# A minibinder for a Bacillaceae GCN5 family acetyltransferase

The target is a GCN5 family acetyltransferase from Bacillaceae.

Target sequence: MFKYQVNEDLYLRMYTIDDAAPLYHLINESRDHLKEWLAWVDFNTDVEASKEWIKGTLNGVIETGGYPKTLAIIYQEELVGTVGFNEVNRTHRYASIGYWLSEKNQKKGIITDACRAIVTYGFQDIGLNRIEIRAASGNKKSRSIPERLGFQEEGILRQIELVNDEFYDHIVYSMLAKDWPKNDG

Starting binder: SELERVAKKILDAVRERAAEEYGKEKAEKFIAEAEKSKDFFDLVEVQGLKGHAEVIIRYLLHMLEEFLKSL

The predicted pose of the binder on its target:
Amino acid sequence: MFKYQVNEDLYLRMYTIDDAAPLYHLINESRDHLKEWLAWVDFNTDVEASKEWIKGTLNGVIETGGYPKTLAIIYQEELVGTVGFNEVNRTHRYASIGYWLSEKNQKKGIITDACRAIVTYGFQDIGLNRIEIRAASGNKKSRSIPERLGFQEEGILRQIELVNDEFYDHIVYSMLAKDWPKNDG
Amino acid sequence: SELERVAKKILDAVRERAAEEYGKEKAEKFIAEAEKSKDFFDLVEVQGLKGHAEVIIRYLLHMLEEFLKSL
């Protein structure tokens, strides 16, 4: 039903419960890669954990007032990762974005293209004014995404996330609707 | 089943609204697509059986707008 076409090889769609097994196997194949920066990876222990997570993403339409909150990234007809809003505030019209990609699909521009699409969707369809990306200060791959997209670096949230018994700082990047998309001139 | 009954109520509400605004032919094309859509039935199972039918109706009305752009 919901399908946001990004290019010939790439589209975004809502998760379905049938995605539980392919999602679990994708995470499991990339587990060591993903767990370096992502605290939630250790709680994804089996297909049932992925199924419950997917059900949680379907609850996201309440927060948005009927728009998908969390989207599967489909590259060449395969599930390769996730992009979505971690938080949506409809009163003040802002949200934050999270994303991850399988290890084997790195360096193909997939996350940059998926993020560009979800930012456009957030501003044009949901009617947001401000979109944030927060990335661990040491995660150069994750930080490169908002930098390529022209987000403004606003500051550091000190020791905001616990990952593998270490506290990580997050860099806060923001984009405003009035600056998106940028004019050619 | 209860899922099928809740799904039918949601689809009937959307069909009526779509037919009034866009005509019966477009409404029936959209409903036929929704009746095949796993994301809709998963939303009914997770949200609709818990009494959140109104948000699913809004979801389908948003998807109707996108569907009409693709015709």
């Amino acid at each position: 039903m919901f399908k946001y076409q990004v290019n010939e090889d790439l589209y975004l769609r809502m998760y379905t419960i049938d995605d539980a097994a392919p999602l679990y196997h994708l995470i499991n194949e990339s587990r060591d890669h993903l767990k370096e920066w992502l605290a939630w990876v250790d709680f994804n222990t089996d297909v049932e954990a992925s199924k419950e997570w997917i059900k949680g993403t379907l609850n996201g339409v309440i927060e948005t007032g009927g728009y998908p909150k969390t989207l599967a990234i489909i590259y060449q007809e395969e599930l390769v990762g996730t992009v979505g809003f971690n938080e949506v505030n409809r009163t003040h019209r802002y949200a934050s974005i999270g994303y991850w990609l399988s290890e084997k699909n790195q360096k193909k521009g997939i996350i940059t293209d998926a993020c560009r699409a979800i930012v456009t969707y957030g501003f044009q369809d949901i009617g947001l004014n401000r979109i944030e990306i927060r990335a661990a200060s040491g995660n150069k791959k994750s930080r490169s995404i908002p930098e390529r997209l022209g987000f403004q670096e606003e500051g550091i949230l000190r020791q905001i996330e616990l990952v593998n018994d270490e506290f990580y700082d997050h860099i806060v990047y923001s984009m405003l609707a009035k600056d998106w998309p940028k004019n050619d001139g | 089943s209860e899922l099928e009954r809740v799904a039918k109520k949601i689809l009937d509400a959307v069909r009526e609204r779509a037919a009034e605004e866009y005509g019966k032919e477009k409404a029936e094309k959209f409903i036929a697509e929704a009746e095949k859509s796993k994301d809709f039935f998963d939303l009914v199972e997770v949200q609709g059986l818990k009494g959140h039918a109104e948000v699913i109706i809004r979801y389908l009305l948003h998807m109707l707008e996108e569907f009409l752009k693709s015709l």

Every structure and every effect on binding described here is a computational prediction, not a measurement.

## E33V and Y59I

The first candidate combines E33V and Y59I and is predicted to bind far worse than its parent, the starting binder. In the parent, Glu33 only grazes the target's Met1, while Tyr59, on the fourth helix, lies against target Met14 and Pro68. The candidate has no reliable pose, so loss of the aromatic ring is only a possible explanation.

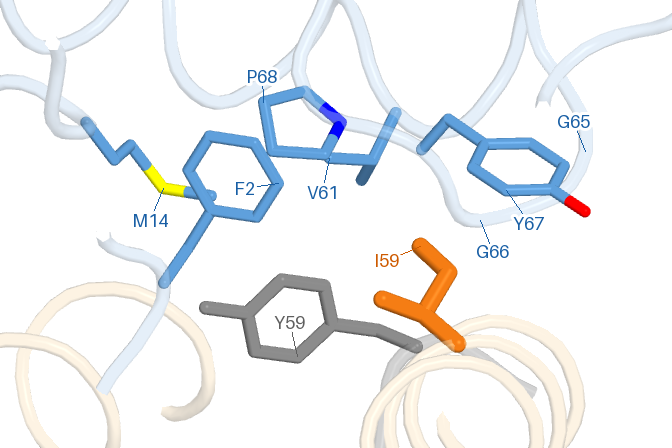
Y59I, overlaid on the parent's pose near target Met14 and Pro68, with the old side chain gray, the new one orange and target residues blue. These views use one predicted model apiece and draw its polar contacts as dashes; the text goes by what most predictions agree on, which may be fewer bonds.

## A7K and Y59W

With A7K and Y59W, predicted affinity rises. Position 7, on the first helix, makes no lasting target contact as either residue. Trp59 keeps the tyrosine's partners and extends to target Phe2, Val61 and Gly66, although binder Leu43 loses Met14. The broader ring probably covers this nonpolar patch more fully, but its effect is not isolated from that of Lys7. This candidate becomes the parent.

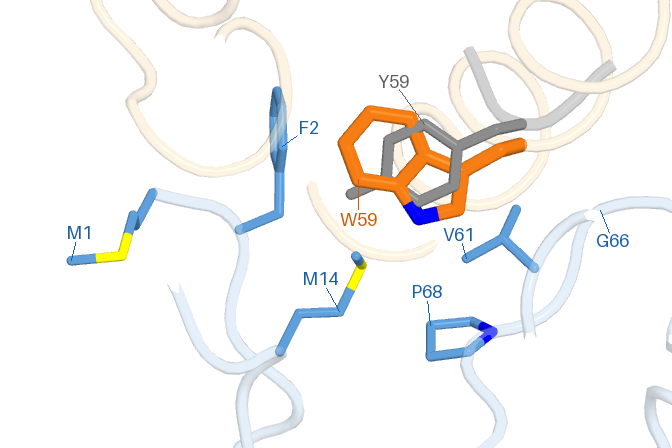
Y59W among target Phe2, Met14, Val61, Gly66 and Pro68.

## A34L and W59T

The replacements A34L and W59T are predicted to weaken binding greatly. Leu34, on the second helix, loses the alanine's contact with target Phe2. Thr59 hydrogen-bonds to the backbone of target Gly66 but gives up the tryptophan's other partners. A small polar residue seems a poor substitute for the ring, and the parent is retained.

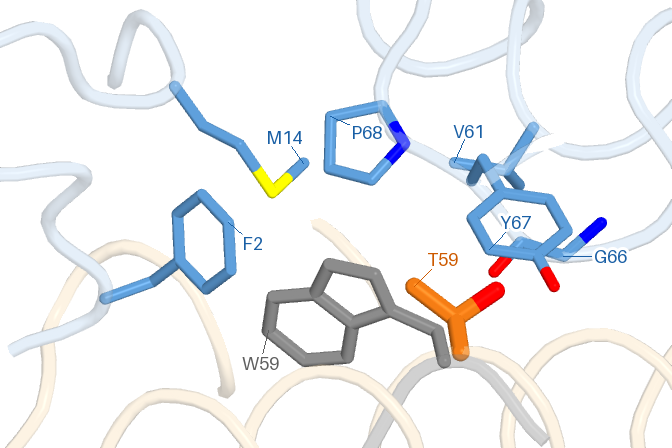
W59T beside target Met14, Val61 and Gly66.

## D39W and D42Y

A candidate carrying D39W and D42Y is expected to be a much weaker binder. The parent's aspartates, both on the third helix, hydrogen-bond to the target backbone: Asp39 at Phe2, and Asp42 at Ile17. Bulky rings are unlikely to reproduce these bonds, though no dependable pose emerges to show it. Both aspartates stay.

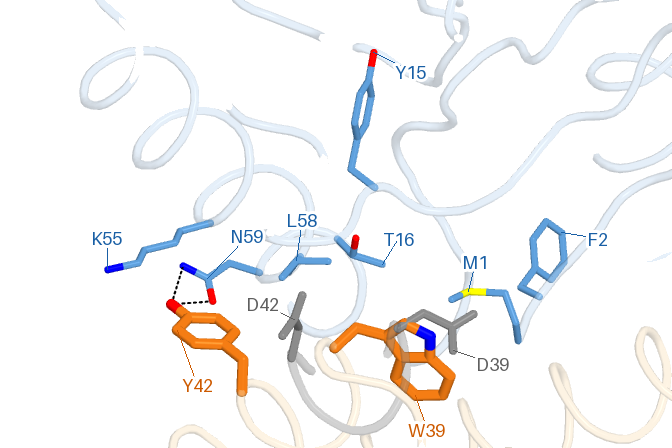
D42Y and D39W near target Met1, Phe2, Thr16 and Leu58.

## D42F and Q47Y

Predicted affinity falls steeply with D42F and Q47Y. The phenylalanine side chain cannot form Asp42's hydrogen bond, and tyrosine displaces a third-helix glutamine that bonds to target Asn59 and touches Ile62. Either change could be responsible, since the candidate cannot be placed with confidence. Neither is kept.

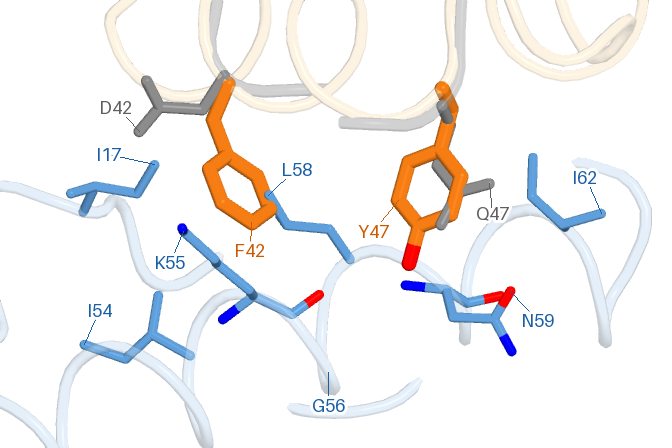
D42F and Q47Y, overlaid on the parent's pose near target Ile17, Asn59 and Ile62.

## H62S and E66D

Together, H62S and E66D, both on the fourth helix, are predicted to weaken binding sharply. His62 rests on target Gly66 and Tyr67 and hydrogen-bonds to the latter, whereas serine hardly reaches either. Asp66 withdraws from the like-charged target Asp125 but also loses Glu66's contact with Tyr4. The shorter side chains apparently sacrifice more than any relief of repulsion returns, and the parent stands.

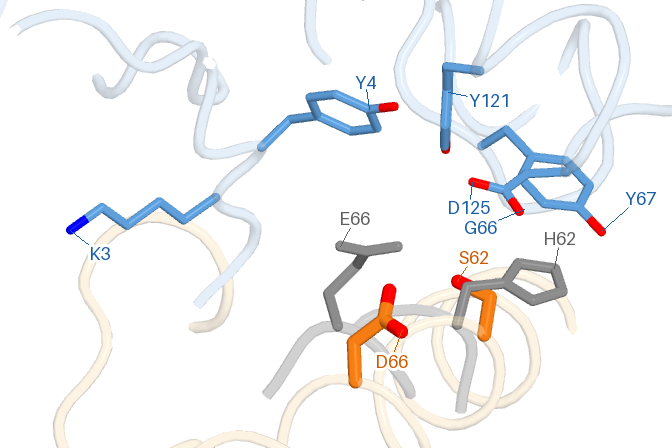
H62S and E66D facing target Tyr4, Gly66, Tyr67 and Asp125.

## S37G and R58K

The candidate with S37G and R58K is predicted to bind far worse and is set aside. In the parent, Ser37 touches target Phe2 from a loop, and Arg58, on the fourth helix, hydrogen-bonds to the backbone of target Gly65. Glycine may loosen the loop, and lysine retains the charge without arginine's geometry. Lacking a trustworthy pose, the model cannot distinguish these possibilities.

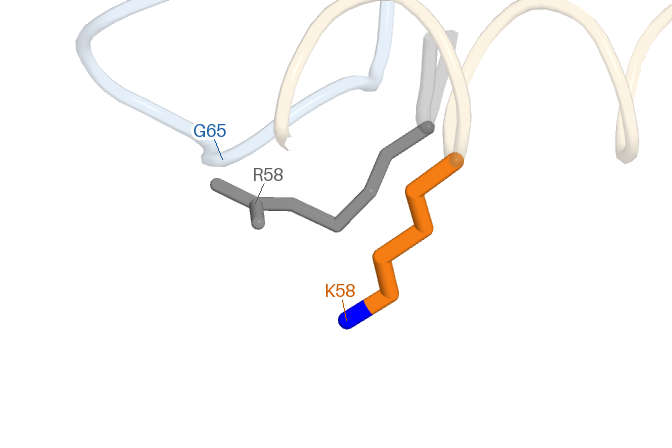
R58K, overlaid on the parent's pose beside target Gly65.

## D42H and H62M

Introducing D42H and H62M is expected to give a much weaker binder. The pair removes the carboxylate that bonds to the backbone of target Ile17 and the imidazole that bonds to Tyr67. No convincing pose is found, but these polar groups may help hold the two helices in register with the target. The parent is unchanged.

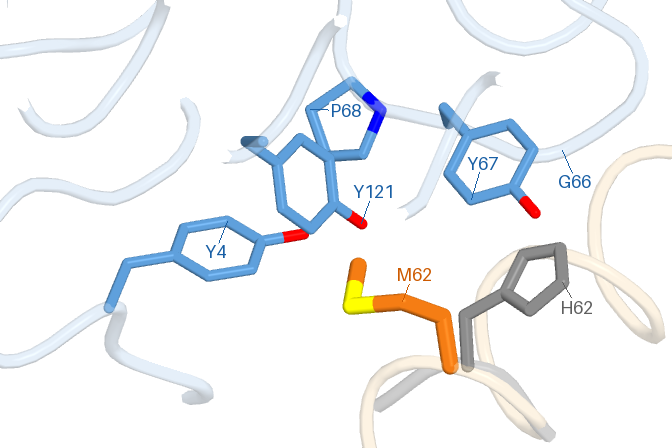
H62M, overlaid on the parent's pose near target Gly66, Tyr67 and Pro68.

## E33Y and V55M

E33Y with V55M brings a large fall in predicted affinity. Tyr33 exchanges the glutamate's contact with target Phe2 for packing and a backbone hydrogen bond at Met1. On the fourth helix, Met55 keeps target Ile62 and Gly65 but loses Val61. Compact valine may fit better here, although these modest changes do not explain so large an effect. Neither replacement is adopted.

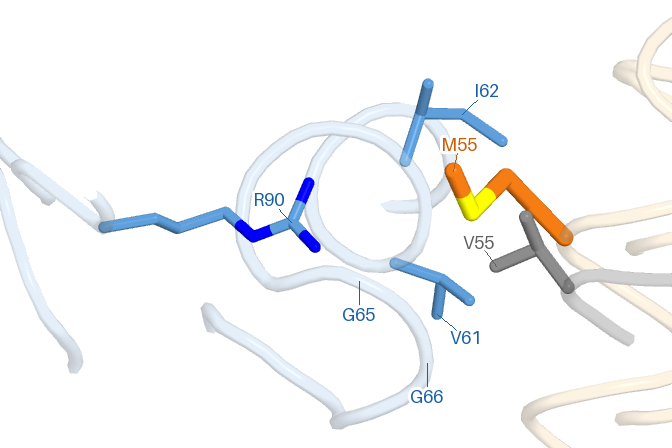
V55M against target Val61, Ile62 and Gly65.

## Q47L and M63Q

The pair Q47L and M63Q is predicted to strengthen binding. Leu47 gives up the hydrogen bond to target Asn59 and instead packs along Leu58, Asn59 and Ile62, a largely nonpolar helical face that plausibly suits an aliphatic side chain. On the fourth helix, Gln63 keeps target Phe2 and trades Tyr4 and Pro68 for Met1. The binder's second helix also shifts its contacts toward Met1, and its Lys38 loses a salt bridge to target Asp18. The two contributions cannot be separated, and both replacements enter the new parent.

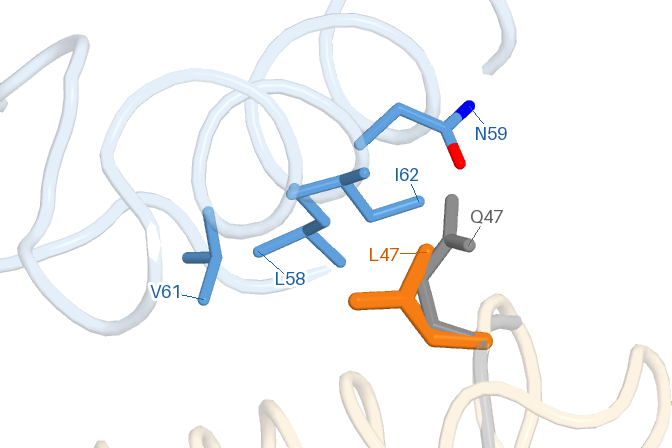
Q47L alongside target Leu58, Asn59 and Ile62.

## A34S and L43F

With A34S and L43F, the binder is predicted to bind far worse. Ser34 scarcely meets target Met1, which alanine packs against. Phe43, on the third helix, retains the leucine's partners, target Met14, Leu58 and Val61, but binder Leu47 loses Ile62 and Trp59 loses Val61. The larger ring may be wedging its neighbours away from the surface. The parent is kept.

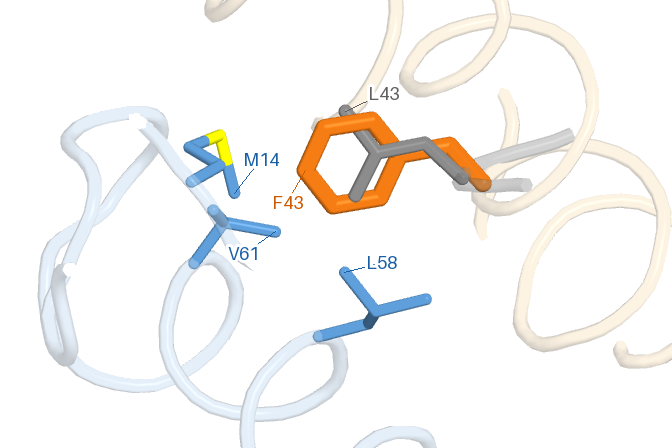
L43F among target Met14, Leu58 and Val61.

## V46Y and W59H

Predicted affinity is essentially unchanged by V46Y and W59H. Tyr46, on the third helix, adds target Ile17 to the valine's contacts with Lys55 and Leu58. His59 loses target Met1, Met14 and Val61 but touches Pro68 and hydrogen-bonds to the Gly66 backbone. A gain may offset a loss, or both changes may be neutral. Neither is carried forward.

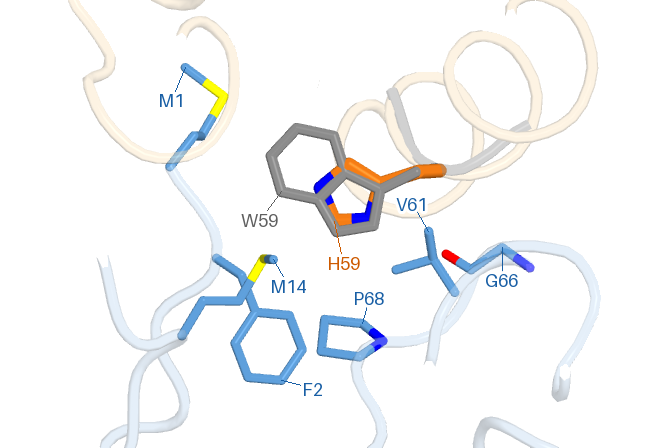
W59H near target Met14, Val61, Gly66 and Pro68.

## E33D and L47F

The combination of E33D and L47F is expected to be a far weaker binder. The shorter Asp33 all but loses target Met1. Phe47 meets the same target residues as leucine, while binder Val55 loses Val61. A rigid ring may fit this helical face poorly, though the contacts offer only a partial explanation. The parent remains.

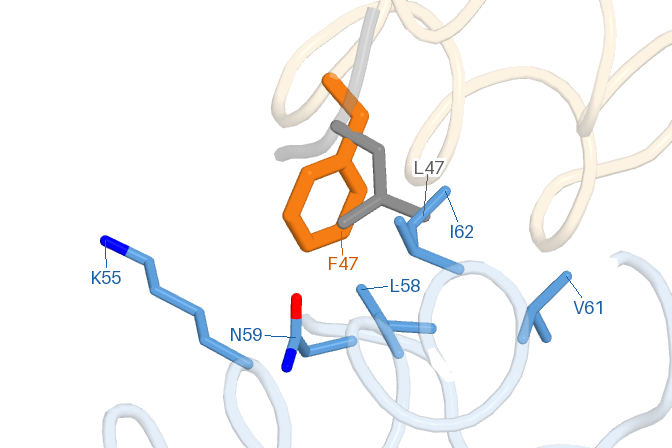
L47F against target Leu58, Asn59 and Ile62.

## S37L and D42M

S37L and D42M are predicted to weaken binding severely. Leu37 touches target Met1 as serine does, but binder Glu33 and Ala34 lose that residue. Met42 extends to target Ile54 and Leu58 while forfeiting the hydrogen bond to the Ile17 backbone. Extra nonpolar contact seems not to compensate for this bond, a reading consistent with the earlier replacements of Asp42. The candidate is dropped.

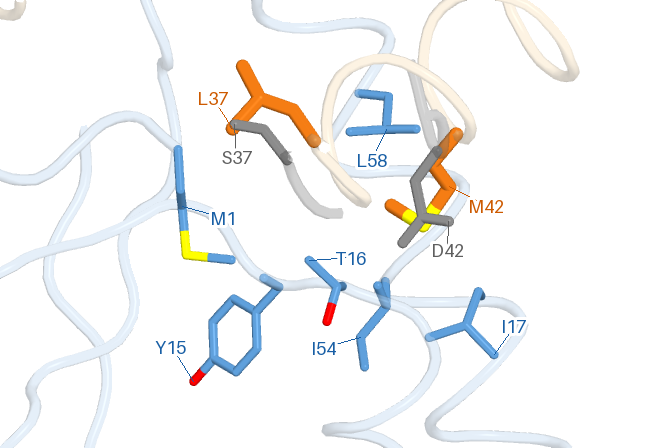
D42M and S37L near target Met1, Ile17, Ile54 and Leu58.

## K29L and L47I

The candidate bearing K29L and L47I is predicted to bind better. Position 29, on the second helix, has no persistent target contact before or after. Ile47 keeps target Asn59 and Ile62 and exchanges Leu58 for Val61. Elsewhere, binder Lys38 regains its salt bridge to Asp18, Leu60 reaches Met1, and His62 bonds to the Gly66 backbone. Isoleucine's branching may seat the helices more snugly, although Leu29 could also act indirectly. This is now the parent.

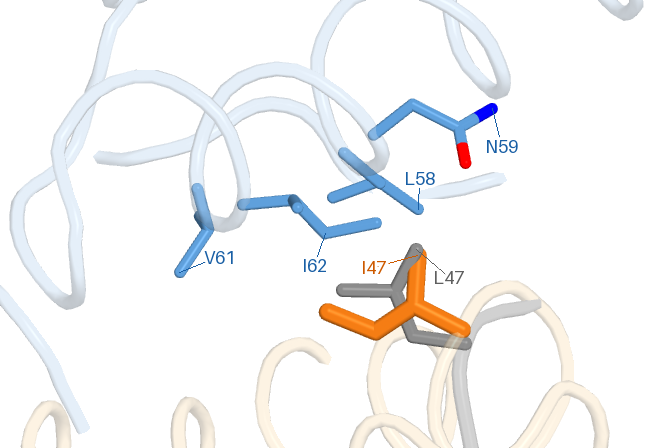
L47I beside target Leu58, Asn59, Val61 and Ile62.

## R58Q and Q63D

Predicted affinity falls with R58Q and Q63D. Gln58 only brushes the target and lacks arginine's bond to the Gly65 backbone. Asp63 keeps target Met1 but loses Phe2, including the backbone hydrogen bond that Gln63 makes in this parent. Binder Val55 also loses Ile62 and Gly65. The shorter side chains may simply lack the reach, and neither is retained.

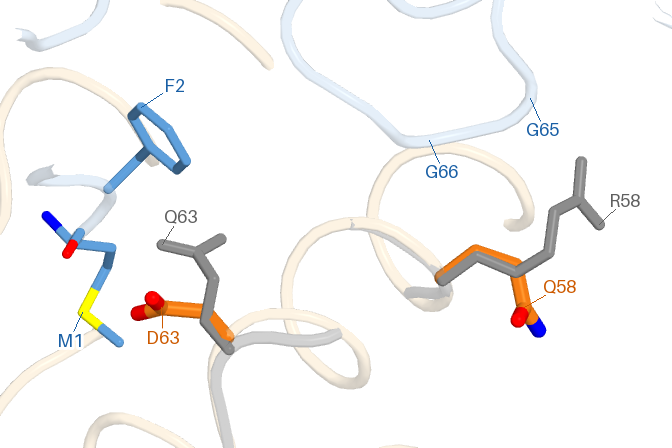
Q63D and R58Q near target Met1, Phe2, Gly65 and Gly66.

## I47M and R58F

A much weaker binder is expected from I47M and R58F. Met47 loses target Val61, Phe58 cannot form the bond to Gly65, and binder His62 loses its hydrogen bonds to Gly66 and Tyr67. Flexible methionine may pack less precisely than isoleucine, or the new ring may disturb the binder's hold on the target loop. The parent stays in place.

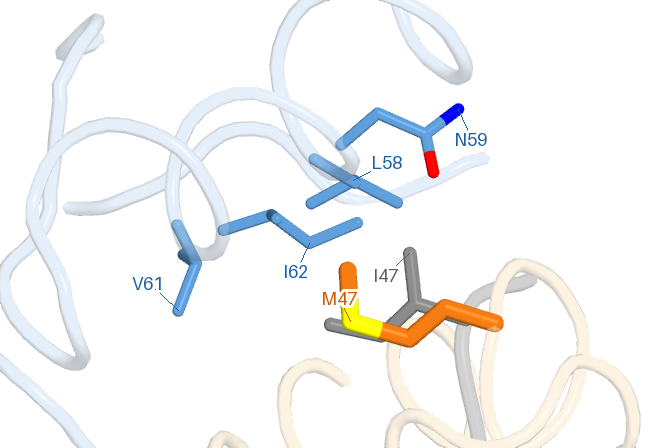
I47M facing target Asn59, Val61 and Ile62.

## R58I and W59F

With R58I and W59F, the candidate is predicted to bind about as well as the parent. Ile58 makes only glancing contact and loses the bond to target Gly65, so that bond appears dispensable in this combination. Phe59 keeps target Met1, Met14 and Gly66, and trades Val61 and Tyr67 for Phe2 and Pro68. Another aromatic ring seems able to serve here, but the parent is not displaced.

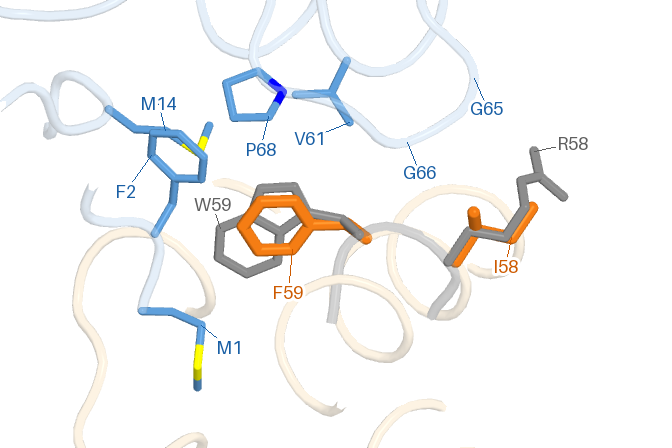
W59F and R58I near target Phe2, Met14, Gly65 and Pro68.

## The resulting binder

The best design is the candidate that introduces K29L and L47I. Relative to the start, it carries A7K, K29L, Q47I, Y59W and M63Q. It is predicted to bind far better, with a confidently modelled interface.

Final binder: SELERVKKKILDAVRERAAEEYGKEKAELFIAEAEKSKDFFDLVEVIGLKGHAEVIIRWLLHQLEEFLKSL

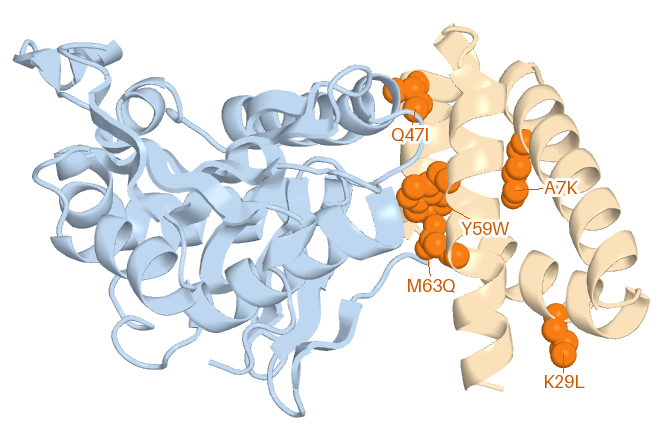
The whole complex, with the target pale blue, the binder pale orange and side chains that differ from the start as orange spheres.

## What the target wants

The predictions favor a nonpolar centre bordered by well-placed hydrogen bonds, supplied mainly by the binder's third and fourth helices. Because replacements come in pairs, each preference is an inference.

In the centre, binder Leu43, Val46, Ile47 and Val55 cover target Met14, Leu58, Val61 and Ile62. Position 47 fares best with a branched aliphatic residue, isoleucine or leucine. Position 59 favors an aromatic ring: tryptophan is retained, while phenylalanine and histidine are tolerated in their respective combinations.

At the border, the predictions favor Asp42 bonding to the target's Ile17 backbone, Asp39 and Gln63 engaging its N-terminal Met1 and Phe2, and His62 bonding to Gly66 and Tyr67. Binder Lys38 pairs with target Asp18. Arg58's bond to Gly65 may help but does not appear essential.

The changes to avoid are those that accompany large predicted losses: replacing Asp39, Asp42 or His62, putting isoleucine or threonine at 59, placing rings at 43 or 47, and using methionine at 47 or 55.